The target was the propeptide of Tk-subtilisin from Thermococcus kodakarensis: GEQNTIRVIVSVDKAKFNPHEVLGIGGHIVYQFKLIPAVVVDVPANAVGKLKKMPGVEKVEFDHQAVLP

The starting nanobody, numbered sequentially along its chain, was: QVQLVESGGGLVQAGGSLRLSCAASGSTFSITVMGWYRQAPGKERELVAAINVNSGSTYYADSVKGRFTISRDNAKNTVYLQMNSLKPEDTAVYYCAADVFLEEGLYWGQGTQVTVSS

The predicted pose of the binder on its target:
Amino acid sequence: GEQNTIRVIVSVDKAKFNPHEVLGIGGHIVYQFKLIPAVVVDVPANAVGKLKKMPGVEKVEFDHQAVLP
Amino acid sequence: QVQLVESGGGLVQAGGSLRLSCAASGSTFSITVMGWYRQAPGKERELVAAINVNSGSTYYADSVKGRFTISRDNAKNTVYLQMNSLKPEDTAVYYCAADVFLEEGLYWGQGTQVTVSS
């Protein structure tokens, strides 16, 4: 079946955050901001809880422009 | 392409206030984050404040927390920096910057001089 993938902005502590861990929950990094320590991540909706608990993740916010087909 | 135009700089006494504006034009729909950097003579450019233009989330350097406020007016594609309780060490050229989704690099404004006298 299809999974509902969502796009979120993840604020991170760069010293603790390992972007490879995003793959482990079924997601991937779409974009790395240059002005702030944050990344845009596509992730299954059911994995948002795991993402929020990931080491180095300080904040997860929904990007209203970020619904994938 | 995105163009950024700063205004609002000037000379002000310590303890005073200034409000900087940065107007964006061109292909502005993909701007994700806008912010302000400053550069004092002989120093490296440093982040002062930034705002996610979609969510409104803000980020501040420790040196300006509680004194500076970044805000946005999406209808005008404009970001403001309200600078209160100004100190001589805030003297710098202030640059607006924009982070455009999926583009490499940053767009920069021309800079506006802020001078705080004691």
């Amino acid at each position: 079946g299809e999974q509902n993938t969502i796009r979120v902005i993840v604020s991170v502590d760069k010293a603790k955050f390992n972007p490879h861990e995003v793959l482990g929950i079924g997601g991937h990094i779409v974009y790395q901001f240059k002005l702030i320590p944050a990344v845009v991540v596509d992730v299954p909706a059911n994995a948002v809880g795991k993402l929020k608990k990931m080491p180095g993740v300080e904040k997860v916010e929904f990007d209203h422009q970020a619904v994938l087909p | 392409q995105v163009q950024l135009v700063e205004s609002g700089g000037g000379l002000v006494q310590a303890g005073g206030s200034l409000r900087l504006s940065c107007a964006a034009s061109g292909s502005t729909f993909s701007i994700t984050v806008m912010g302000w950097y400053r550069q004092a003579p002989g120093k490296e450019r440093e982040l002062v404040a930034a705002i996610n233009v979609n969510s409104g989330s803000t980020y501040y350097a420790d040196s300006v927390k509680g004194r500076f406020t970044i805000s946005r007016d999406n209808a005008k594609n404009t970001v403001y920096l309200q600078m209160n309780s100004l100190k001589p060490e805030d003297t710098a050229v202030y640059y607006c910057a924009a982070d455009v989704f999926l583009e490499e690099g940053l767009y920069w404004g021309q800079g506006t001089q802020v001078t705080v006298s004691s």

All structures and binding effects described here are computed estimates that would need to be confirmed by experiment.

The first variant combined G35A in CDR1 with S55F in CDR2. The binder's G35 had grazed target L35, and S55 had hydrogen-bonded to target E61. Predicted binding was weaker, and the starting design remained the running best. No reliable pose emerged; phenylalanine cannot replace the serine's hydrogen bond, but either mutation could have been responsible.

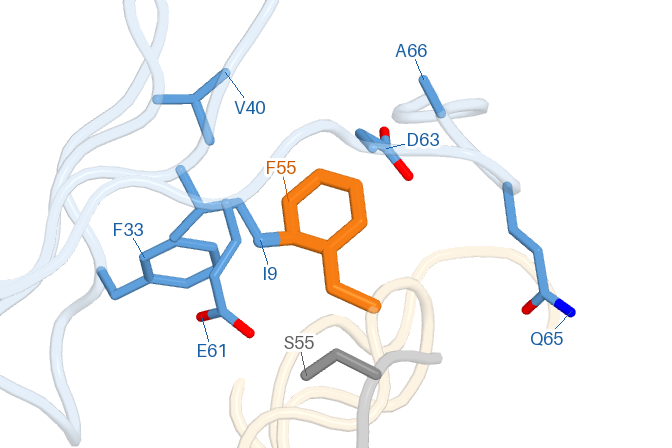
S55F near target I9, F33 and E61, with the old side chain gray, the new one orange and target residues blue. Each close-up shows one of several predicted models, with close polar atoms joined by dashes; the text follows the consensus of the predictions, so the two can differ.

F101L and L106V shrank two hydrophobic CDR3 residues. F101 had rested against target V30, Y31 and V40, and L106 against target K34 and L35. The pair was predicted to be neutral and was not kept. Both positions stayed hydrophobic, which may have helped, though the pose was too uncertain to tell.

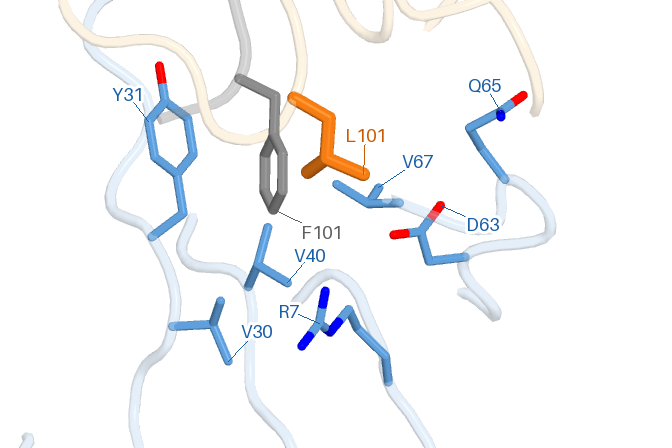
F101L beside target V30, Y31 and V40.

A50S added a hydroxyl to a CDR2 residue that lightly touched target I36. The calculation disfavored it, so the running best stood. The model could not place this variant confidently, but a polar group may be a poor neighbor for an aliphatic target side chain.

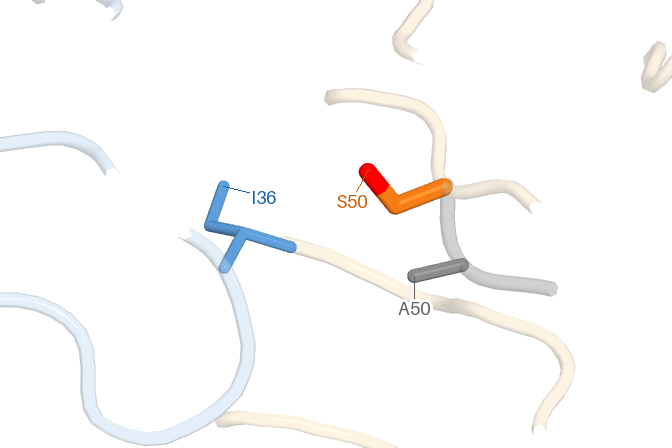
A50S next to target I36.

D99F and L102F brought aromatic rings into CDR3. D99 had hydrogen-bonded to target Y31 and the backbone of target K34 and L35, packed against these residues, and formed a salt bridge with K34. L102 had leaned on target Y31. The modelled interaction got weaker, and the variant was dropped. No trustworthy pose was available, although removing the carboxylate behind that polar network was a plausible cause.

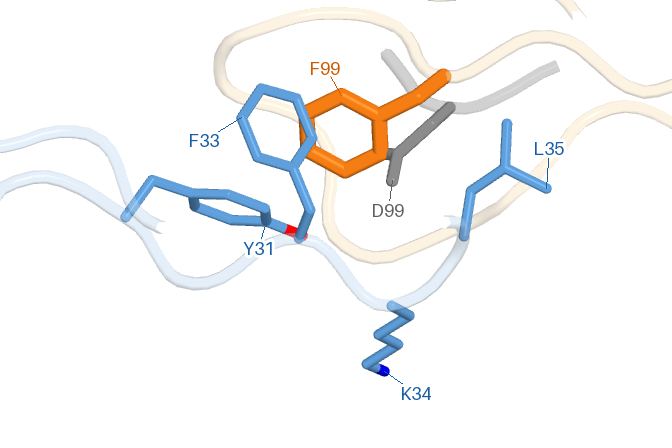
D99F with target Y31, F33, K34 and L35.

E104T replaced a CDR3 glutamate that only brushed target K34. Predicted affinity was essentially unchanged, and the mutation was not adopted. Threonine made the same marginal contact, while the binder's D99 stopped packing on target Y31. The charge at position 104 apparently contributed little.

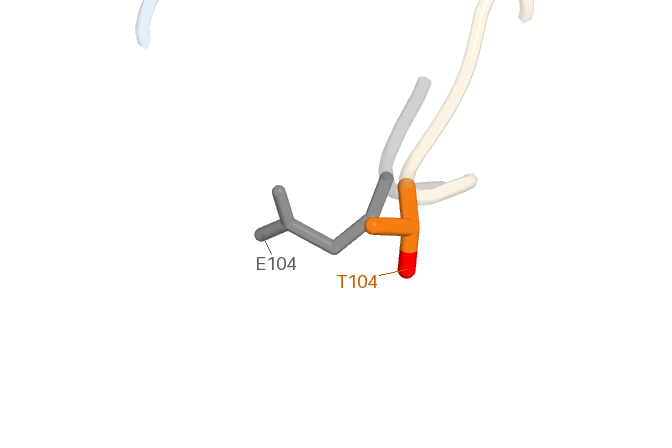
E104T, with no target residue near enough to be drawn.

D99T and L102R changed the aspartate bonded to target Y31, K34 and L35 and the leucine lying against target Y31. Together they were predicted to be deleterious and were discarded. The pose was unresolved. Threonine lacks aspartate's charge, and arginine might be repelled by target K34, but these possibilities could not be separated.

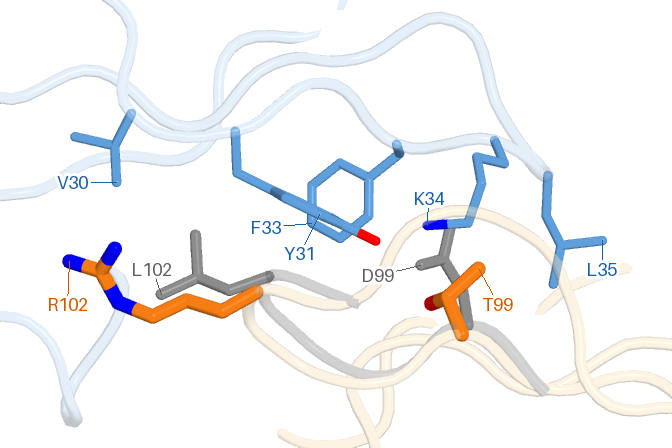
D99T and L102R, laid onto the earlier design's pose, near target Y31, K34 and L35.

G35Y and S55K put larger side chains at the glycine bordering target L35 and the serine bonded to target E61. Predicted affinity was lower, leaving the starting design in place. No dependable pose showed whether lysine reached E61. Both variants enlarging binder positions 35 and 55 had fared worse, suggesting limited room at one or both.

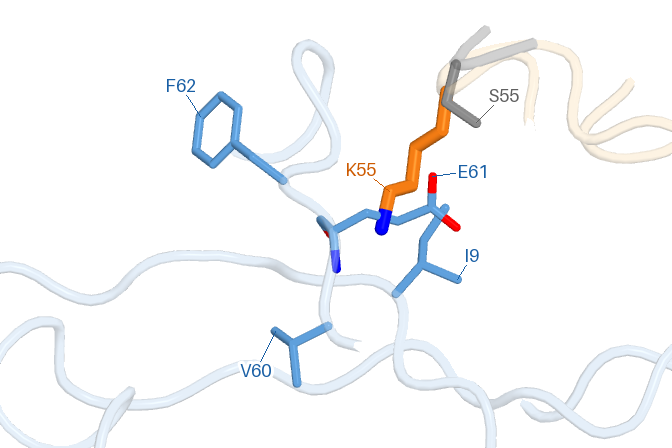
S55K, laid onto the earlier design's pose, near target I9, V60, E61 and F62.

T32L altered a CDR1 residue that packed against target F33. The modelled interaction got stronger, and this variant became the running best. Leucine kept that contact and also reached target Y31 and L68, probably because a longer, nonpolar side chain covered this hydrophobic surface better. Elsewhere, the binder's N54 gained a hydrogen bond to the backbone of target V67 and F101 met target P69, while S55 lost its bond to target E61.

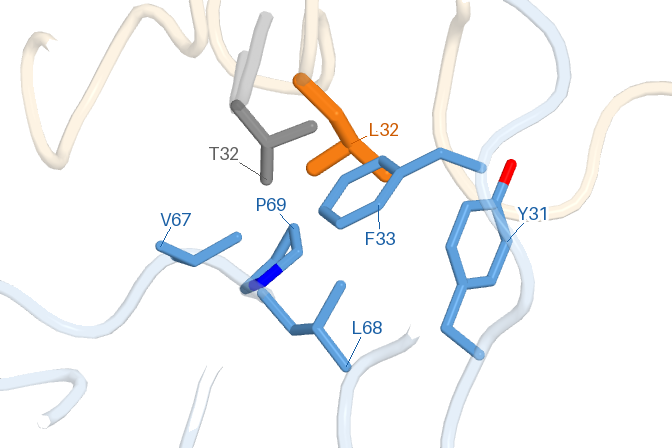
T32L among target Y31, F33 and L68.

V33A in CDR1 was paired with V53I in CDR2. The binder's V33 had packed on target F33, L35 and I36, whereas V53 had no steady target contact. The calculation favored the pair, and both mutations joined the running best. Alanine kept F33 and L35 but no longer reached I36, and I53 stayed out of steady contact. The pose shifted: N52 bonded to target E61 and D99 packed on target F33, while L32 left target L68 and S57 lost its bond to E61. A smaller residue 33 may have let the binder settle differently, although neither mutation was tested alone.

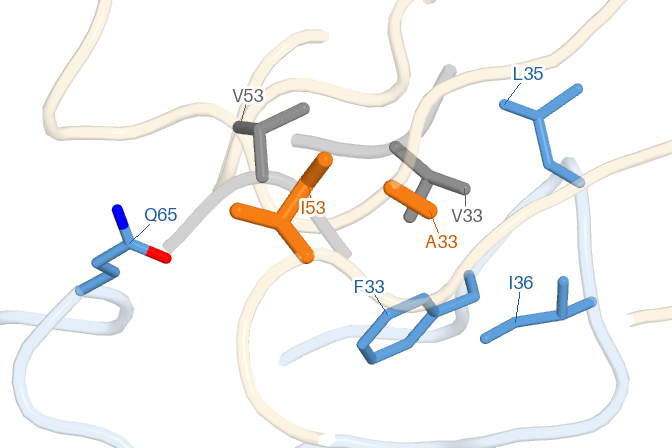
V33A and V53I with target F33, L35, I36 and Q65.

F101E put a carboxylate in place of the CDR3 ring that lay on target V30, Y31 and V40. Predicted binding was weaker, and the mutation was rejected. The glutamate sat close to target D63, so the likely cost was repulsion between like charges on top of lost hydrophobic packing.

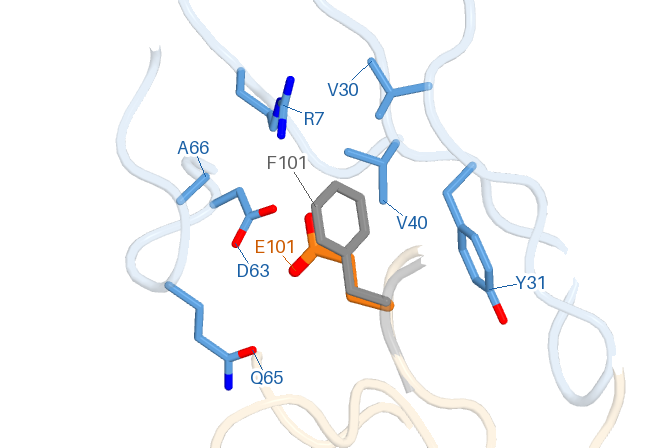
F101E near target V30, Y31, V40 and D63.

I53S and L106Q made two binder positions polar. I53 had no steady partner on the target, while L106 packed on target K34 and L35. The pair was strongly disfavored by the calculation and was set aside. Glutamine held on to K34 but not L35. L32 also lost target Y31, N52 its bond to target E61, and D99 its salt bridge. Uncovering L35 may have mattered, as may an indirect effect of S53 on the shape of CDR2.

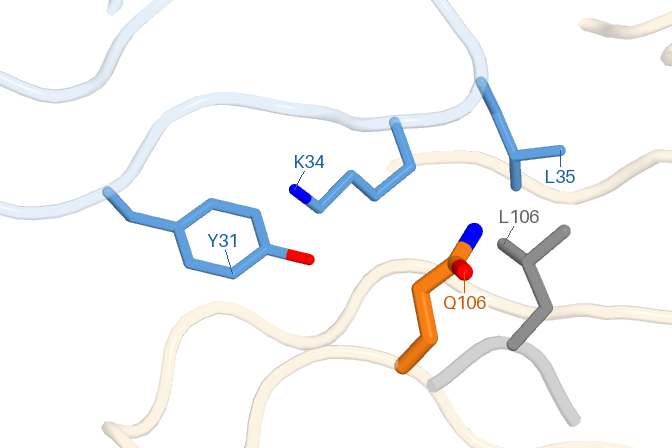
L106Q beside target Y31, K34 and L35.

L32F and F101W enlarged the binder residues resting on target Y31 and F33 and on target V30, Y31 and V40, respectively. Predicted affinity was much lower, so neither was retained. F32 touched target F33 and A66, and W101 touched target R7 and V40. Both had lost Y31, suggesting that the bulkier rings fitted this surface poorly.

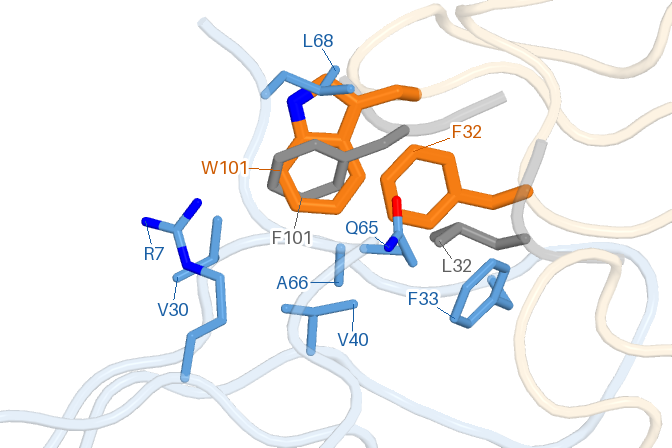
F101W and L32F with target R7, V30, F33, V40 and A66.

D99E lengthened the acid bound to target Y31, F33, K34 and L35, and the accompanying L102F replaced the leucine on target Y31. The variant was predicted to be deleterious and was not carried forward. Glutamate reproduced the aspartate's contacts, but F102 found no steady partner. The binder also lost A33's packing on target F33, N52's bond to target E61 and V100's backbone bond to target Y31. Either substitution might have nudged the neighboring loops out of register.

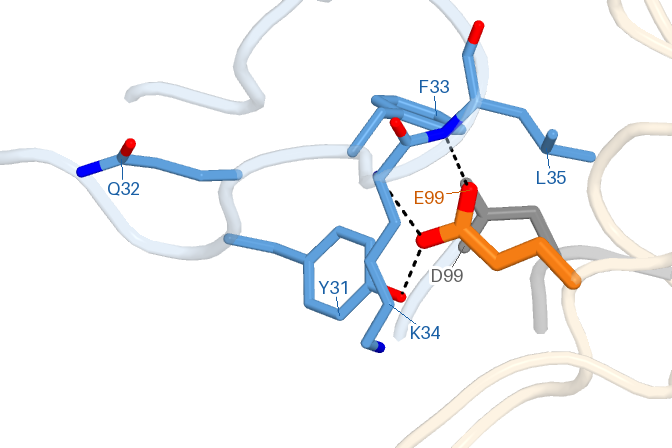
D99E with target Y31, F33, K34 and L35.

A33V restored valine where alanine touched target F33 and L35, and S57T modified a CDR2 serine that skimmed target K59. The modelled interaction got much weaker, and the running best was unchanged. Yet valine regained target I36, and threonine hydrogen-bonded to target K59 and E61. These added contacts did not explain the result, though it agreed with the earlier hint that position 33 preferred a small residue.

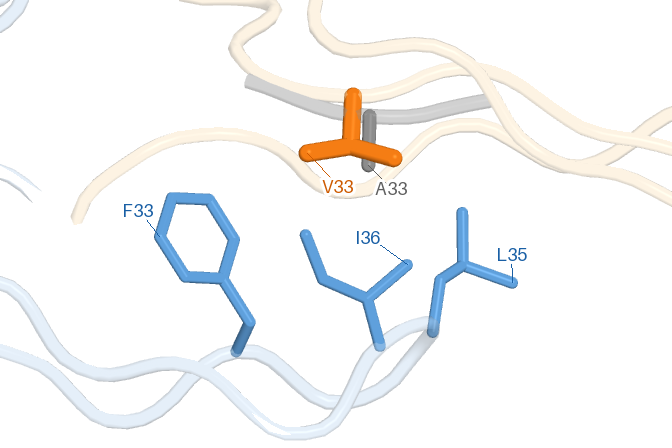
A33V against target F33, L35 and I36.

Y59F removed the hydroxyl from a CDR2 tyrosine that packed on target I36 and P37. The calculation disfavored the change, and tyrosine was kept. Phenylalanine packed on the same residues, but the binder's N52 lost its bond to target E61. The hydroxyl, which had bonded to target S11 in the starting design, may have helped to position CDR2.

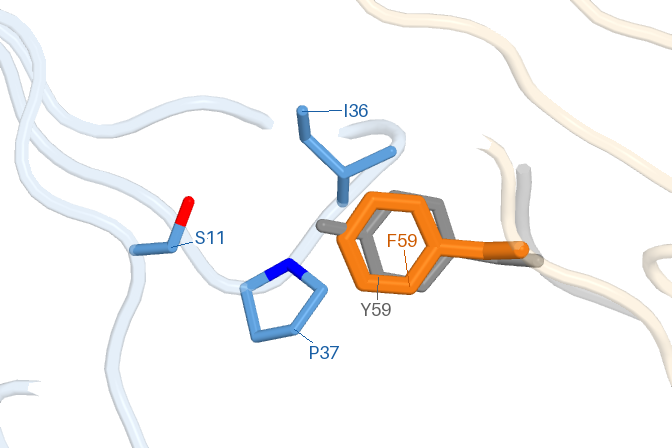
Y59F near target S11, I36 and P37.

S57T was next combined with L102G, changing the serine at the edge of target K59 and the leucine against target Y31. Predicted binding was stronger, and this became the running best. T57 and G102 made only glancing contact with those residues. However, the binder's L47 and A50 now packed on target L35 and N54 on target I9, although D99's salt bridge and E103's backbone bond to target K34 disappeared. Glycine may have let CDR3 relax and the binder close around L35, but its effect was not isolated from that of S57T.

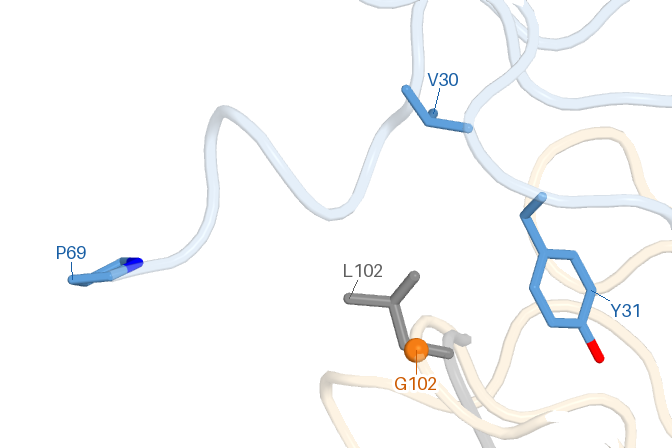
L102G near target V30, Y31 and P69.

L32F and M34K both lay in CDR1, where L32 packed on target Y31 and F33 and M34 scarcely reached target L35. Predicted affinity was far lower, and the pair was abandoned. F32 again lost Y31, this time touching target I9 and F33, while the new lysine stayed marginal. A33 lost target F33, L47 lost target L35, and N52 lost its bond to target E61. Besides the ring's apparent misfit, a charge at the normally buried position 34 could have disturbed the nanobody's core.

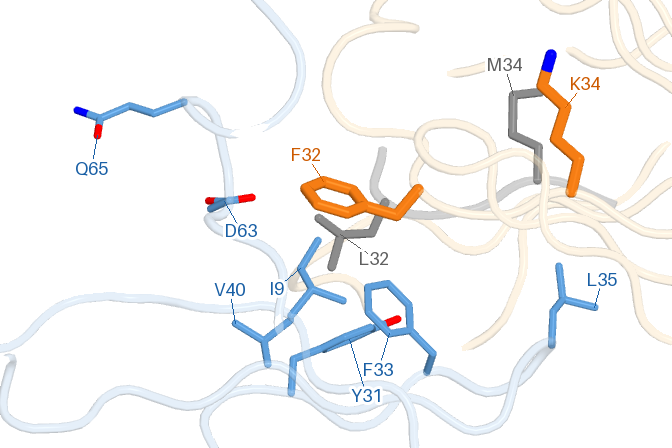
L32F and M34K with target I9, Y31, F33 and L35.

N54Y and Y59W enlarged two CDR2 residues. N54 had packed on target I9 and E61 and hydrogen-bonded to E61 and the backbone of target F62, while Y59 lay on target I36 and P37. Predicted binding was much weaker, and the running best was retained. Y54 packed on target V67 instead, W59 only grazed I36, and N52 lost its target contacts. The larger rings probably could not preserve the close polar fit around E61.

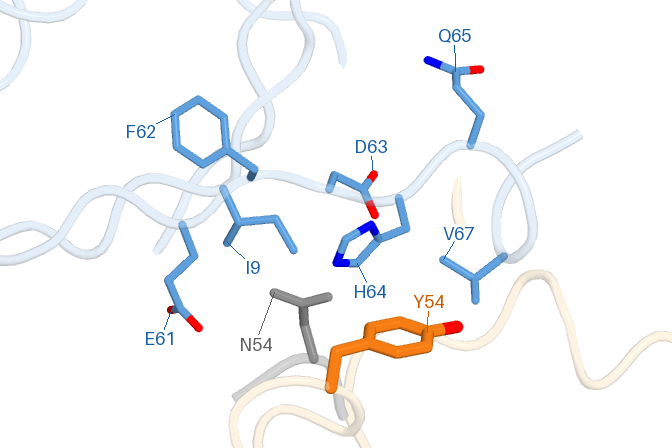
N54Y near target I9, E61, F62 and V67.

The best design overall carried T32L, V33A, V53I, S57T and L102G. Its predicted binding was far stronger than that of the start, with moderate confidence in the modelled interface.

Its sequence was: QVQLVESGGGLVQAGGSLRLSCAASGSTFSILAMGWYRQAPGKERELVAAININSGTTYYADSVKGRFTISRDNAKNTVYLQMNSLKPEDTAVYYCAADVFGEEGLYWGQGTQVTVSS

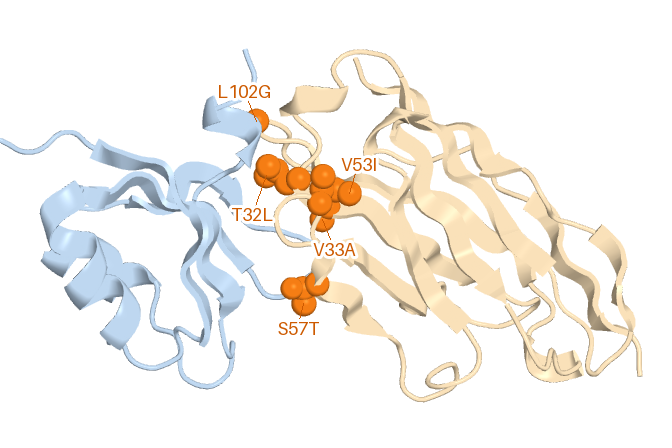
The final complex, with the target pale blue, the binder pale orange and side chains that differ from the start as orange spheres.

The predictions favored a binder that wrapped the target's stretch from Y31 to P37 in closely fitting, mostly nonpolar side chains. Target L35 was central, surrounded by the binder's A33, Y37, L47, A50, D99 and L106. Leucine at binder position 32 suited target Y31 and F33, position 33 appeared best kept small, and phenylalanine at 101 covered target R7, V30 and Y31. Tyrosine was preferred at 59, against target I36 and P37. Compact polar residues supplied the hydrogen bonds: D99 to target Y31 and the K34–L35 backbone, and N52 and N54 to target E61. The salt bridge to target K34 and a side chain at binder position 102 both seemed dispensable.

The calculation argued against an acid at binder position 101, serine at 50 and loss of the hydroxyl at 59. With less certainty, because the mutations came in pairs, it also disfavored replacing D99, a polar residue at 53 or 106, a charge at 34, and extra bulk at 33, 35, 54, 55 or 101, as well as phenylalanine at 32.